Designing a minibinder against a steroid delta-isomerase

A methionine, its flexible, sulfur-bearing side chain set among valines on a run of strands, marks the site considered here. It belongs to the target, a steroid delta-isomerase from Propionibacteriales, shown here as what may be just one domain. All structures and effects on binding below are computed rather than measured, and they may be mistaken.

Target sequence: MPTRDQVEATVRQYVDAVGRQDLDATVALFAELARQEDPVGTPPNVGREAIRAFFTRANGVPFTTTLTGPLLVTGDHAAVHFTIEVDTGRAEPMVVRVIDLIRVDEDGLIADLRAVVDAG

Starting binder, 88 residues: SPESKFFSLLIRNYYKLINAENLREQRRAFRDLKEEYRRFMRRYGRELKRRGSYERVEREQLNLFSLFERLERKFEEEERRRSGGGPR

Folding the sequences together gives this model.
Amino acid sequence: MPTRDQVEATVRQYVDAVGRQDLDATVALFAELARQEDPVGTPPNVGREAIRAFFTRANGVPFTTTLTGPLLVTGDHAAVHFTIEVDTGRAEPMVVRVIDLIRVDEDGLIADLRAVVDAG
Amino acid sequence: SPESKFFSLLIRNYYKLINAENLREQRRAFRDLKEEYRRFMRRYGRELKRRGSYERVEREQLNLFSLFERLERKFEEEERRRSGGGPR
């Protein structure tokens, strides 16, 4: 069982790495066989290769991330609320509101990620 | 509300954009977006004008289209590299 501090650290590192569009740092936070359903309701990316492909595509446009609510932790699970502000090349950014549901394994790596995206 | 329906359209298509794995999928997603937007504006355009939100919807649509065009160019470049990147 990871500690609460490990879960919080991993999740904060994840949101930060994603916002910096640091592909290697982002992928390194996932367990080798991690499952990423992003967004919920789509086929999951399983394993680091598929997850890397997802972030390679997502990092194709510039964006930043901002934590926008409390980071909630129960055991090895966390819920983190954040926004993605996508730079469209125009005056106003596109804002995506997300809650990630994350499970962290014994090594402090993300084993499961499910992104609940506010889509109306 | 038509603004809420448009918000849903934006977010769904943003994720179609980043989940497209190749140029063919990207082009299909963009074509479908253009058609979906056209239908949306035929259905809700007058109401959006009455509510004062038509121009904002147009700006947000242009933002999303710009993202699609940007990623399409990246896929086109990748395909050129694969086609021209044989053994040296």
């Amino acid at each position: 069982m990871p500690t609460r501090d490990q879960v919080e650290a991993t999740v904060r590192q994840y949101v930060d790495a994603v916002g910096r569009q640091d592909l290697d740092a982002t992928v390194a936070l996932f367990a080798e066989l991690a499952r990423q359903e992003d967004p919920v309701g789509t086929p999951p990316n399983v394993g680091r290769e598929a997850i890397r492909a997802f972030f390679t595509r997502a990092n194709g446009v510039p964006f930043t991330t901002t934590l926008t609510g409390p980071l909630l932790v129960t055991g090895d699970h966390a819920a983190v609320h954040f926004t993605i502000e996508v730079d469209t090349g125009r005056a106003e950014p596109m804002v995506v509101r997300v809650i990630d549901l994350i499970r962290v394994d014994e090594d402090g790596l993300i084993a499961d990620l499910r992104a609940v995206v506010d889509a109306g | 509300s038509p603004e809420s329906k448009f918000f849903s359209l934006l977010i769904r298509n943003y994720y179609k954009l980043i989940n497209a794995e190749n140029l063919r999928e990207q082009r299909r997603a963009f074509r479908d977006l253009k058609e979906e937007y056209r239908r949306f504006m035929r259905r809700y355009g007058r109401e959006l004008k009455r509510r004062g939100s038509y121009e904002r919807v147009e700006r947000e649509q242009l933002n999303l289209f710009s993202l699609f065009e940007r990623l399409e160019r990246k896929f086109e470049e990748e395909e050129r590299r694969r086609s021209g990147g044989g053994p040296r």

The binder's first helix lies against the target's Met94, Val96 and Val117, reaching Phe54 and Arg57. Its third helix runs along the target's Val86, Thr88, Arg90 and Glu92. Every mutation is made in the binder, and each mutant is compared with its parent, the best design so far.

1. What does F75I, in the third helix, do? Prediction: the mutant ranks about level with the parent, which stays. Phe75 only grazes the target's Arg57, and Ile75 makes no lasting contact. A side chain this far out on the rim probably has little to lose.

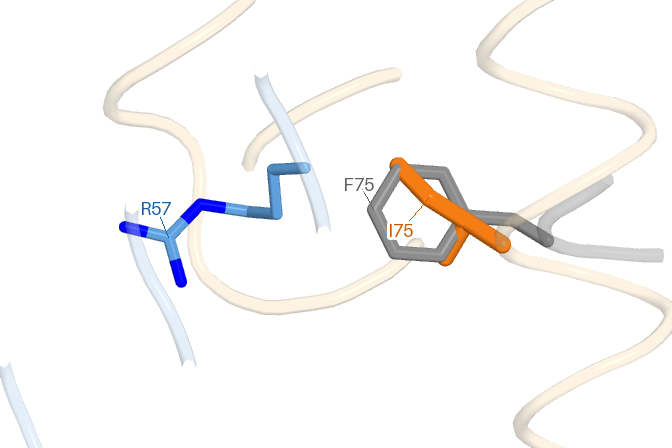
F75I beside the target's Arg57, with the old side chain gray, the new one orange and target residues blue. Throughout, dashed lines are the polar contacts of just the one model drawn; the description keeps to bonds found in a majority of the models.

2. How does S8D, in the first helix, fare? Prediction: it ranks higher and becomes the parent. Ser8 hydrogen-bonds to the backbone of the target's Ala119, whereas Asp8 has no steady partner. Nearby, binder Leu10 gains contact with the target's Met94 and Ala119, and binder Ile11 with Val117. Binder Glu60 also leaves the like-charged target Glu92, though binder Tyr14 and Ala20 lose their links to Val96 and Arg57, respectively. The benefit may come from this resettling, since the aspartate contributes no contact itself.

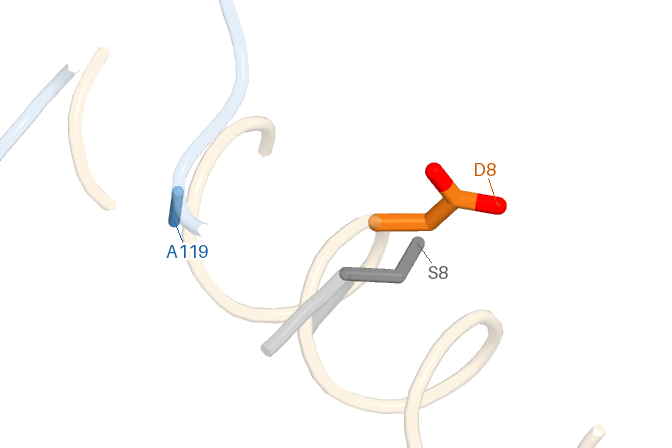
S8D and the target's Ala119.

3. What follows from N63E, in the third helix? Prediction: the complex is greatly destabilized, and the parent is kept. Asn63 hydrogen-bonds to the target's Thr88, Arg90 and the backbone of Glu92, while the mutant cannot be placed reliably. An amide both donates and accepts hydrogen bonds. Glutamate is longer, cannot donate and would bring negative charge toward Glu92, any of which could spoil the fit.

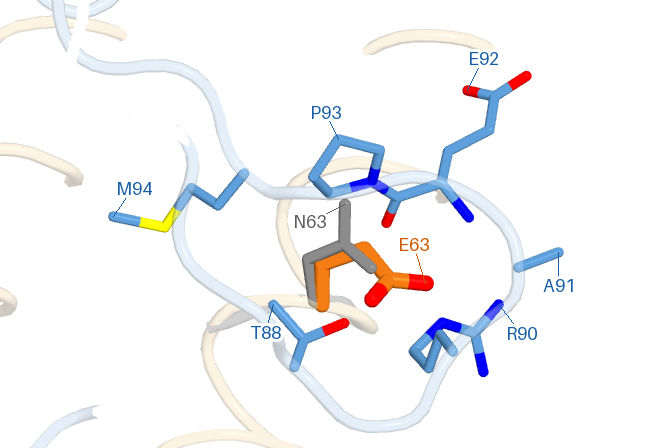
N63E laid onto the parent's pose, with the target's Thr88 and Arg90 through Met94.

4. What about L10M in the first helix, with L62M and L64W in the third? Prediction: this mutant ranks far lower and is dropped. In the parent, Leu10 rests on the target's Met94 and Ala119, Leu62 lies against Arg90, and Leu64 just brushes Met94. No dependable arrangement emerges for the mutant. Tryptophan's bulk could crowd the area around Met94, but the methionines may share the blame.

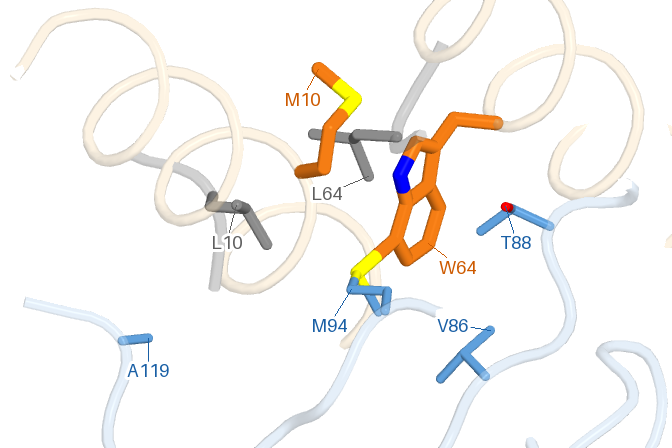
L64W and L10M with the target's Val86, Thr88, Met94 and Ala119.

5. Where do Y15H, N63F and L67V, spanning both contact helices, leave the design? Prediction: far lower in rank, so the parent remains. Tyr15 hydrogen-bonds to the target's Asp38 and touches Pro39, Phe54 and Val117, while Leu67 covers Val86, Thr88 and Met94. The mutant's position is uncertain. Histidine and valine offer less nonpolar surface, and phenylalanine cannot make Asn63's hydrogen bonds, leaving several possible causes.

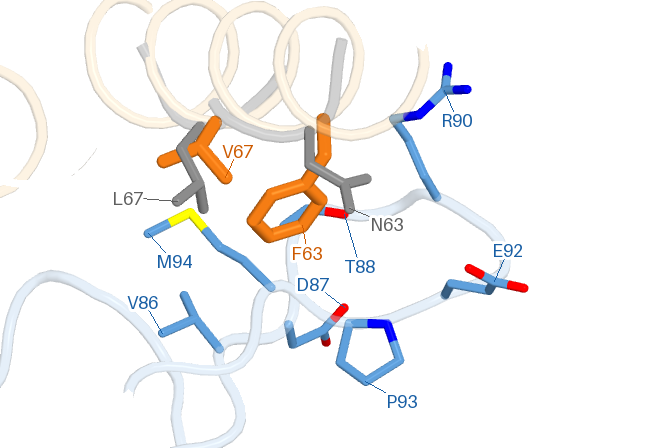
N63F and L67V laid onto the parent's pose, with target residues including Val86, Thr88, Arg90 and Met94.

6. What happens with I18D in the first helix, plus R59N and R70Y in the third? Prediction: they strongly destabilize the complex and are discarded. In the parent, Ile18 nestles against the target's Phe54 and Ala58, Arg59 forms a salt bridge with Glu92, and Arg70 hydrogen-bonds to the backbone of Asp87. The mutant docks differently, with Asp18 at the target's Leu72, Asn59 at Gly41, and Tyr70 at Asp76 and His77. Losing a nonpolar anchor along with both arginines plausibly undermines the original fit.

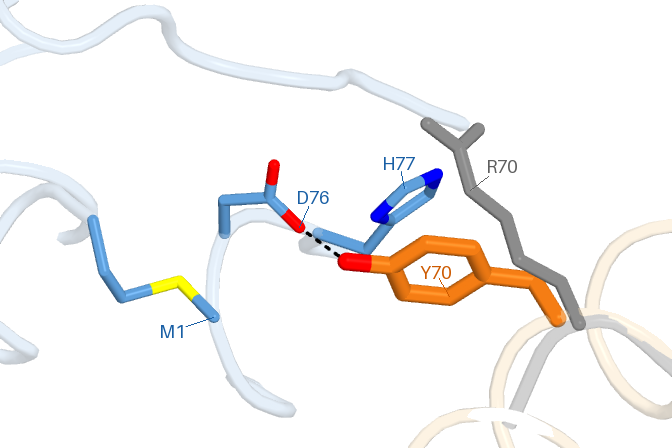
R70Y with the parent laid onto the new pose, beside the target's Met1, Asp76 and His77.

7. How does the design respond to R56H, in the third helix? Prediction: its rank hardly moves, and the parent stands. Arg56 only skims the target's Gly120, and His56 has no regular contact. Neither the arginine's reach nor its charge seems important here.

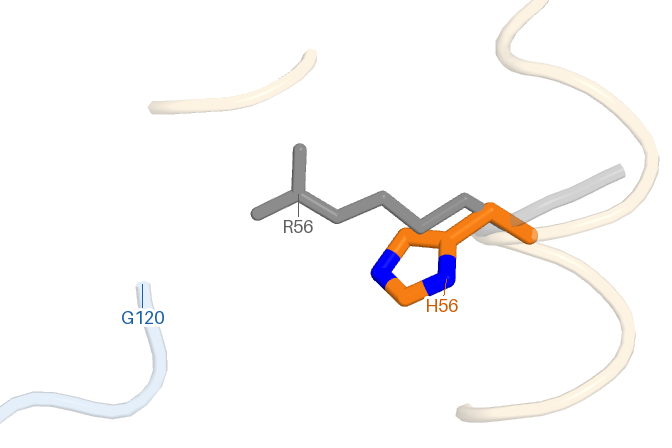
R56H near the target's Gly120.

8. What does F7Y, in the first helix, bring? Prediction: no appreciable change in rank, so it is not adopted. Both rings lie against the target's Ala119 and Gly120, which suggests room for the added hydroxyl. Elsewhere, binder Leu10, Ile11 and Asn63 lose interactions with the target's Met94, Val96 and Thr88, respectively, at no evident cost.

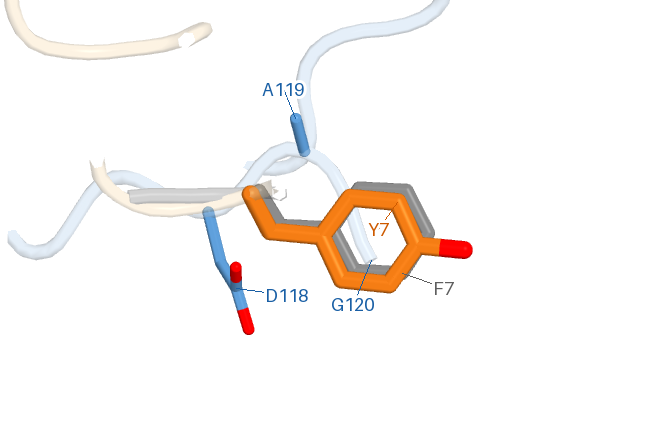
F7Y with the target's Asp118, Ala119 and Gly120.

9. What comes of Y15F and N19E in the first helix, with R51S in the second? Prediction: the complex is stabilized, and all three pass into the new parent. Phe15 gives up tyrosine's hydrogen bond to the target's Asp38 but still touches Asp38, Pro39, Phe54 and Val117. Asn19's hydrogen bond to the target's Arg57 becomes a glancing contact from Glu19, and position 51 has no steady target contact either way. Binder Tyr14 gains the target's Val61. A plain ring may suit this largely nonpolar pocket, though no mutation can be credited alone.

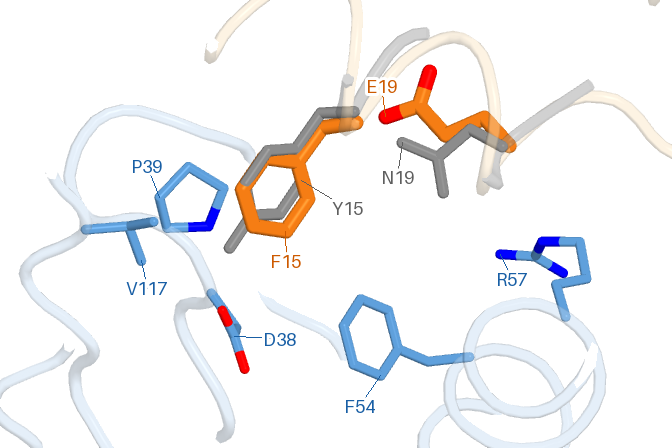
Y15F and N19E with the target's Asp38, Pro39, Phe54, Arg57 and Val117.

10. And F7R, in the first helix? Prediction: the mutant ranks lower and is set aside. Arg7 keeps contact with the target's Ala119 and hydrogen-bonds to the backbone of Val95, but it leaves Gly120 and approaches the positive Arg97. Binder Leu10, Ile11 and Tyr14 also lose contacts. Since tyrosine is tolerated here, losing the ring may be the trouble, perhaps compounded by charge repulsion.

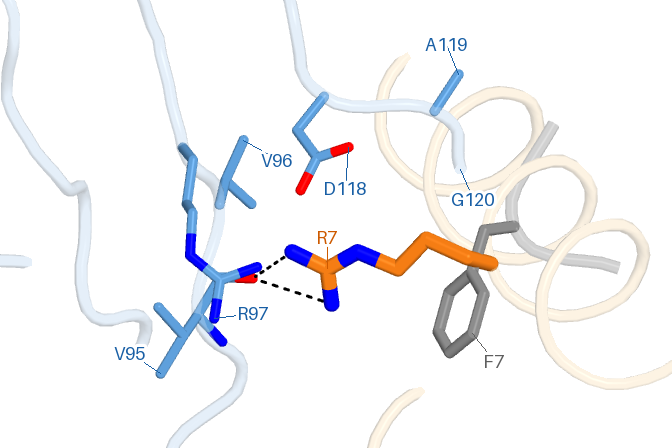
F7R with the target's Val95 through Arg97 and Asp118 through Gly120.

11. How do D8Y in the first helix and L62R in the third fare together? Prediction: they destabilize the complex severely, and the parent is retained. Asp8 has no steady target partner, while Leu62 leans on the target's Arg90. The mutant finds no trustworthy placement. Setting arginine beside arginine could be costly, but the contacts do not explain what Tyr8 does.

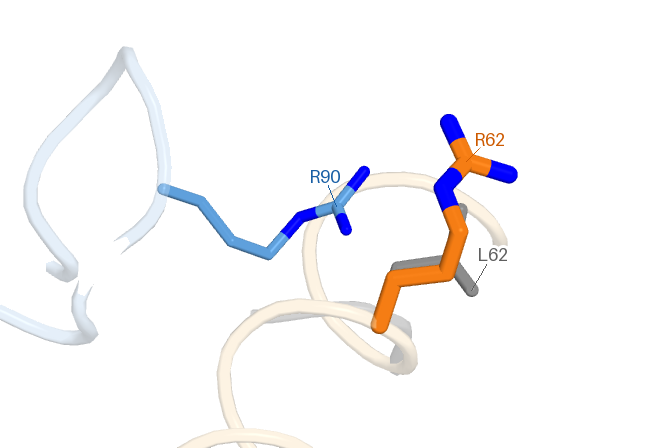
L62R beside the target's Arg90.

12. What if D8Y and L62R are joined by L67I, in the third helix? Prediction: this mutant also ranks far below the parent and is rejected. Leu67 sits against the target's Val61, Val86 and Thr88, but the mutant's docking is too uncertain to show what isoleucine does there. The added mutation does not rescue the pair.

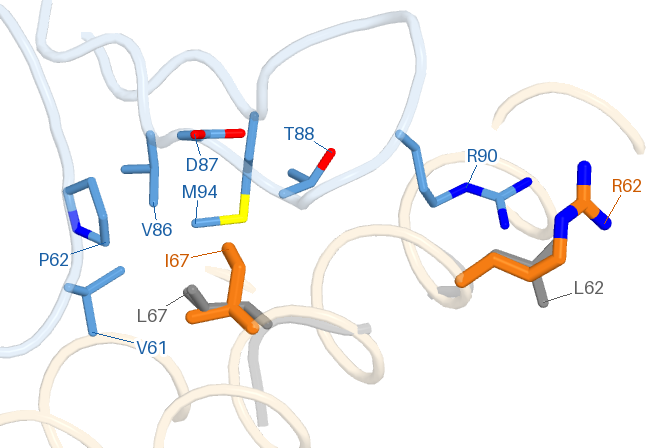
L67I and L62R with target residues including Val61, Val86, Thr88 and Arg90.

13. What results when L62R and L67I accompany F7R? Prediction: the design ranks lower, and the parent is unchanged. Arg7 again loses the target's Gly120, and Arg62 lies against the like-charged Arg90. Ile67 keeps leucine's contacts and adds the target's Met94. F7R alone also lowers the rank, so it may account for this decline. Because this mutant still docks, Tyr8 becomes the likelier culprit in the two preceding ones.

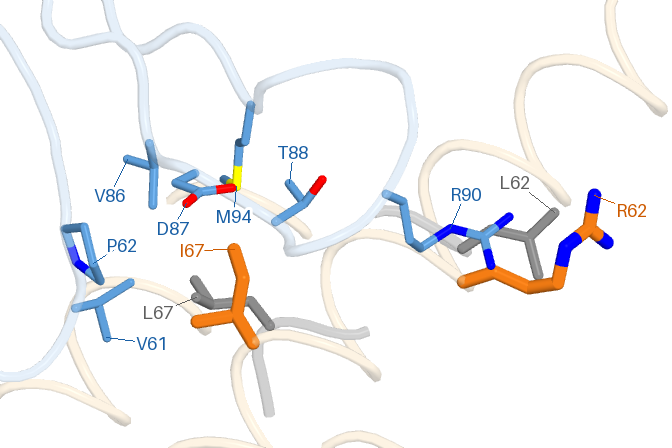
L67I and L62R among the target's Val61, Val86, Thr88, Arg90 and Met94.

14. What is the effect of L10A in the first helix, with G45R in the second? Prediction: the complex is heavily destabilized, so neither is kept. Leu10 touches the target's Met94, Gly45 makes no steady target contact, and the mutant has no reliable placement. Alanine may be too short to cover the methionine, but replacing a glycine could also disturb the binder's own fold.

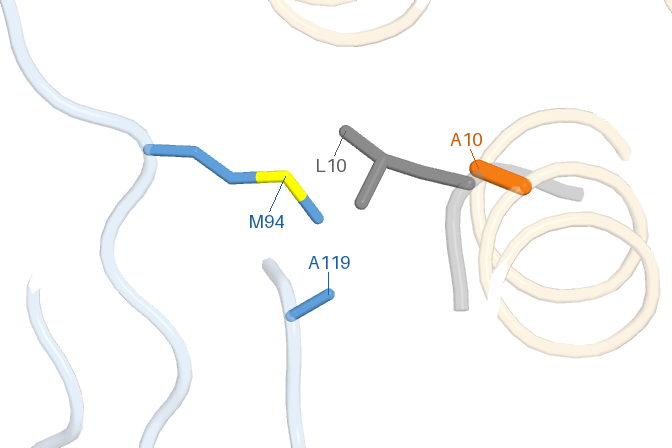
L10A with the target's Met94 and Ala119.

15. How do F15L in the first helix and L67F in the third compare with the parent? Prediction: the mutant ranks far lower and goes no further. Phe15 fills the space by the target's Asp38, Pro39, Phe54 and Val117, and Leu67 meets Val61, Val86 and Thr88. With the residues exchanged, no convincing complex emerges. Both remain nonpolar, so shape is the likely issue: leucine may underfill one site, or phenylalanine may overfill the other.

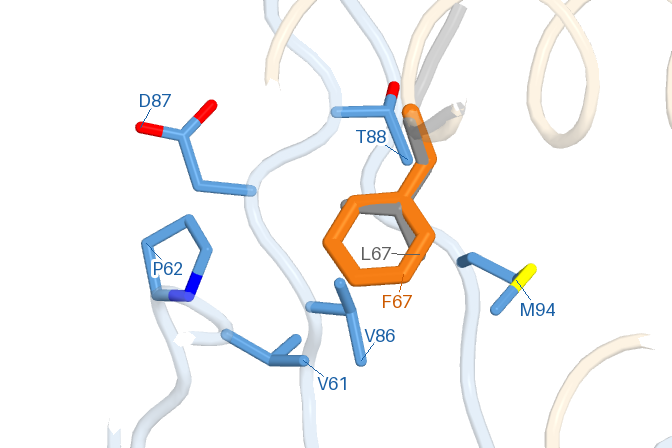
L67F laid onto the parent's pose, with target residues including Val61, Val86, Thr88 and Met94.

16. What do L67I and L71R, both in the third helix, do together? Prediction: they stabilize the complex, and the mutant becomes the parent. Ile67 keeps the target's Val86 and Thr88 while trading Val61 for Met94. Leu71 only brushes the target's Gly60 and Pro62, whereas Arg71 settles against Gly60. Binder Arg70 gains the target's Gly89, and binder Tyr14 loses Val61. Isoleucine's branching may suit the strand surface, and arginine the rim, but their shares cannot be separated.

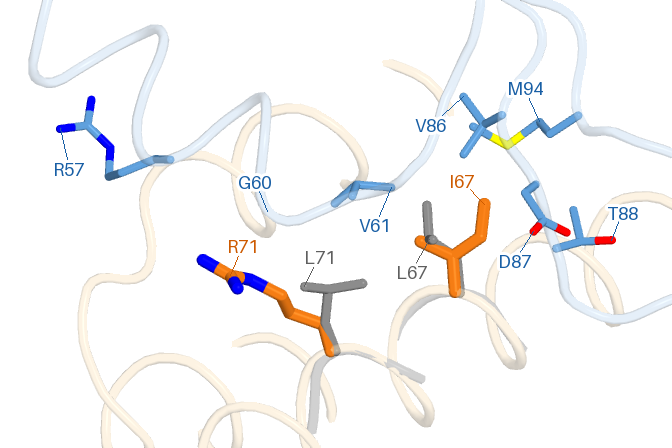
L67I and L71R with target residues including Gly60, Val86, Thr88 and Met94.

This mutant is the best design overall. It carries S8D, Y15F, N19E, R51S, L67I and L71R, ranks far higher than the start, and has a confidently predicted interface.

Final sequence: SPESKFFDLLIRNYFKLIEAENLREQRRAFRDLKEEYRRFMRRYGRELKRSGSYERVEREQLNLFSIFERRERKFEEEERRRSGGGPR

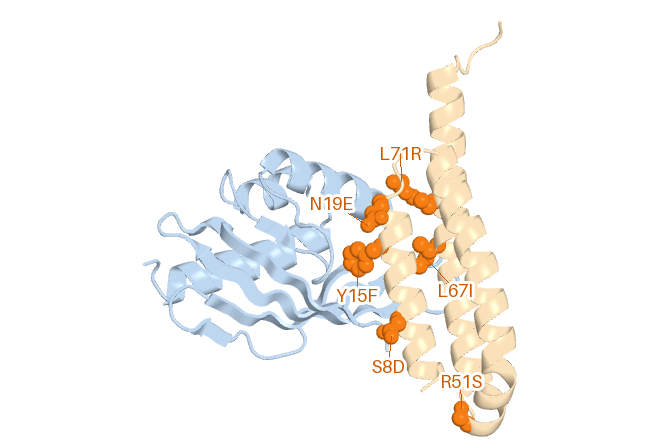
The final complex, with the target pale blue, the binder pale orange and side chains that differ from the start as orange spheres.

What does this target want from a binder? The predictions favor a nonpolar face on the first helix. That means an aromatic ring at position 7 against the target's Ala119 and Gly120, Leu10 and Tyr14 over Met94, Ile11 on Val96 and Val117, Phe15 by Pro39 and Phe54, and Ile18 at Ala58. Aspartate is preferred to serine at position 8, despite making no steady contact.

On the third helix, they favor a branched aliphatic residue at position 67 over the target's Val86, Thr88 and Met94, surrounded by polar partners. In the best design, binder Asn63 hydrogen-bonds to the target's Arg90, binder Arg59 and Arg70 form salt bridges with Glu92 and Asp87, and binder Arg71 rests on Gly60. Binder Glu21, in a loop, pairs with the target's Arg57.

The predictions argue most directly against glutamate at position 63 and arginine at 7. Evidence from combined mutations also counsels against tyrosine at 8, smaller side chains at 10 or 15, charge at 18, and bulky rings at 64 or 67.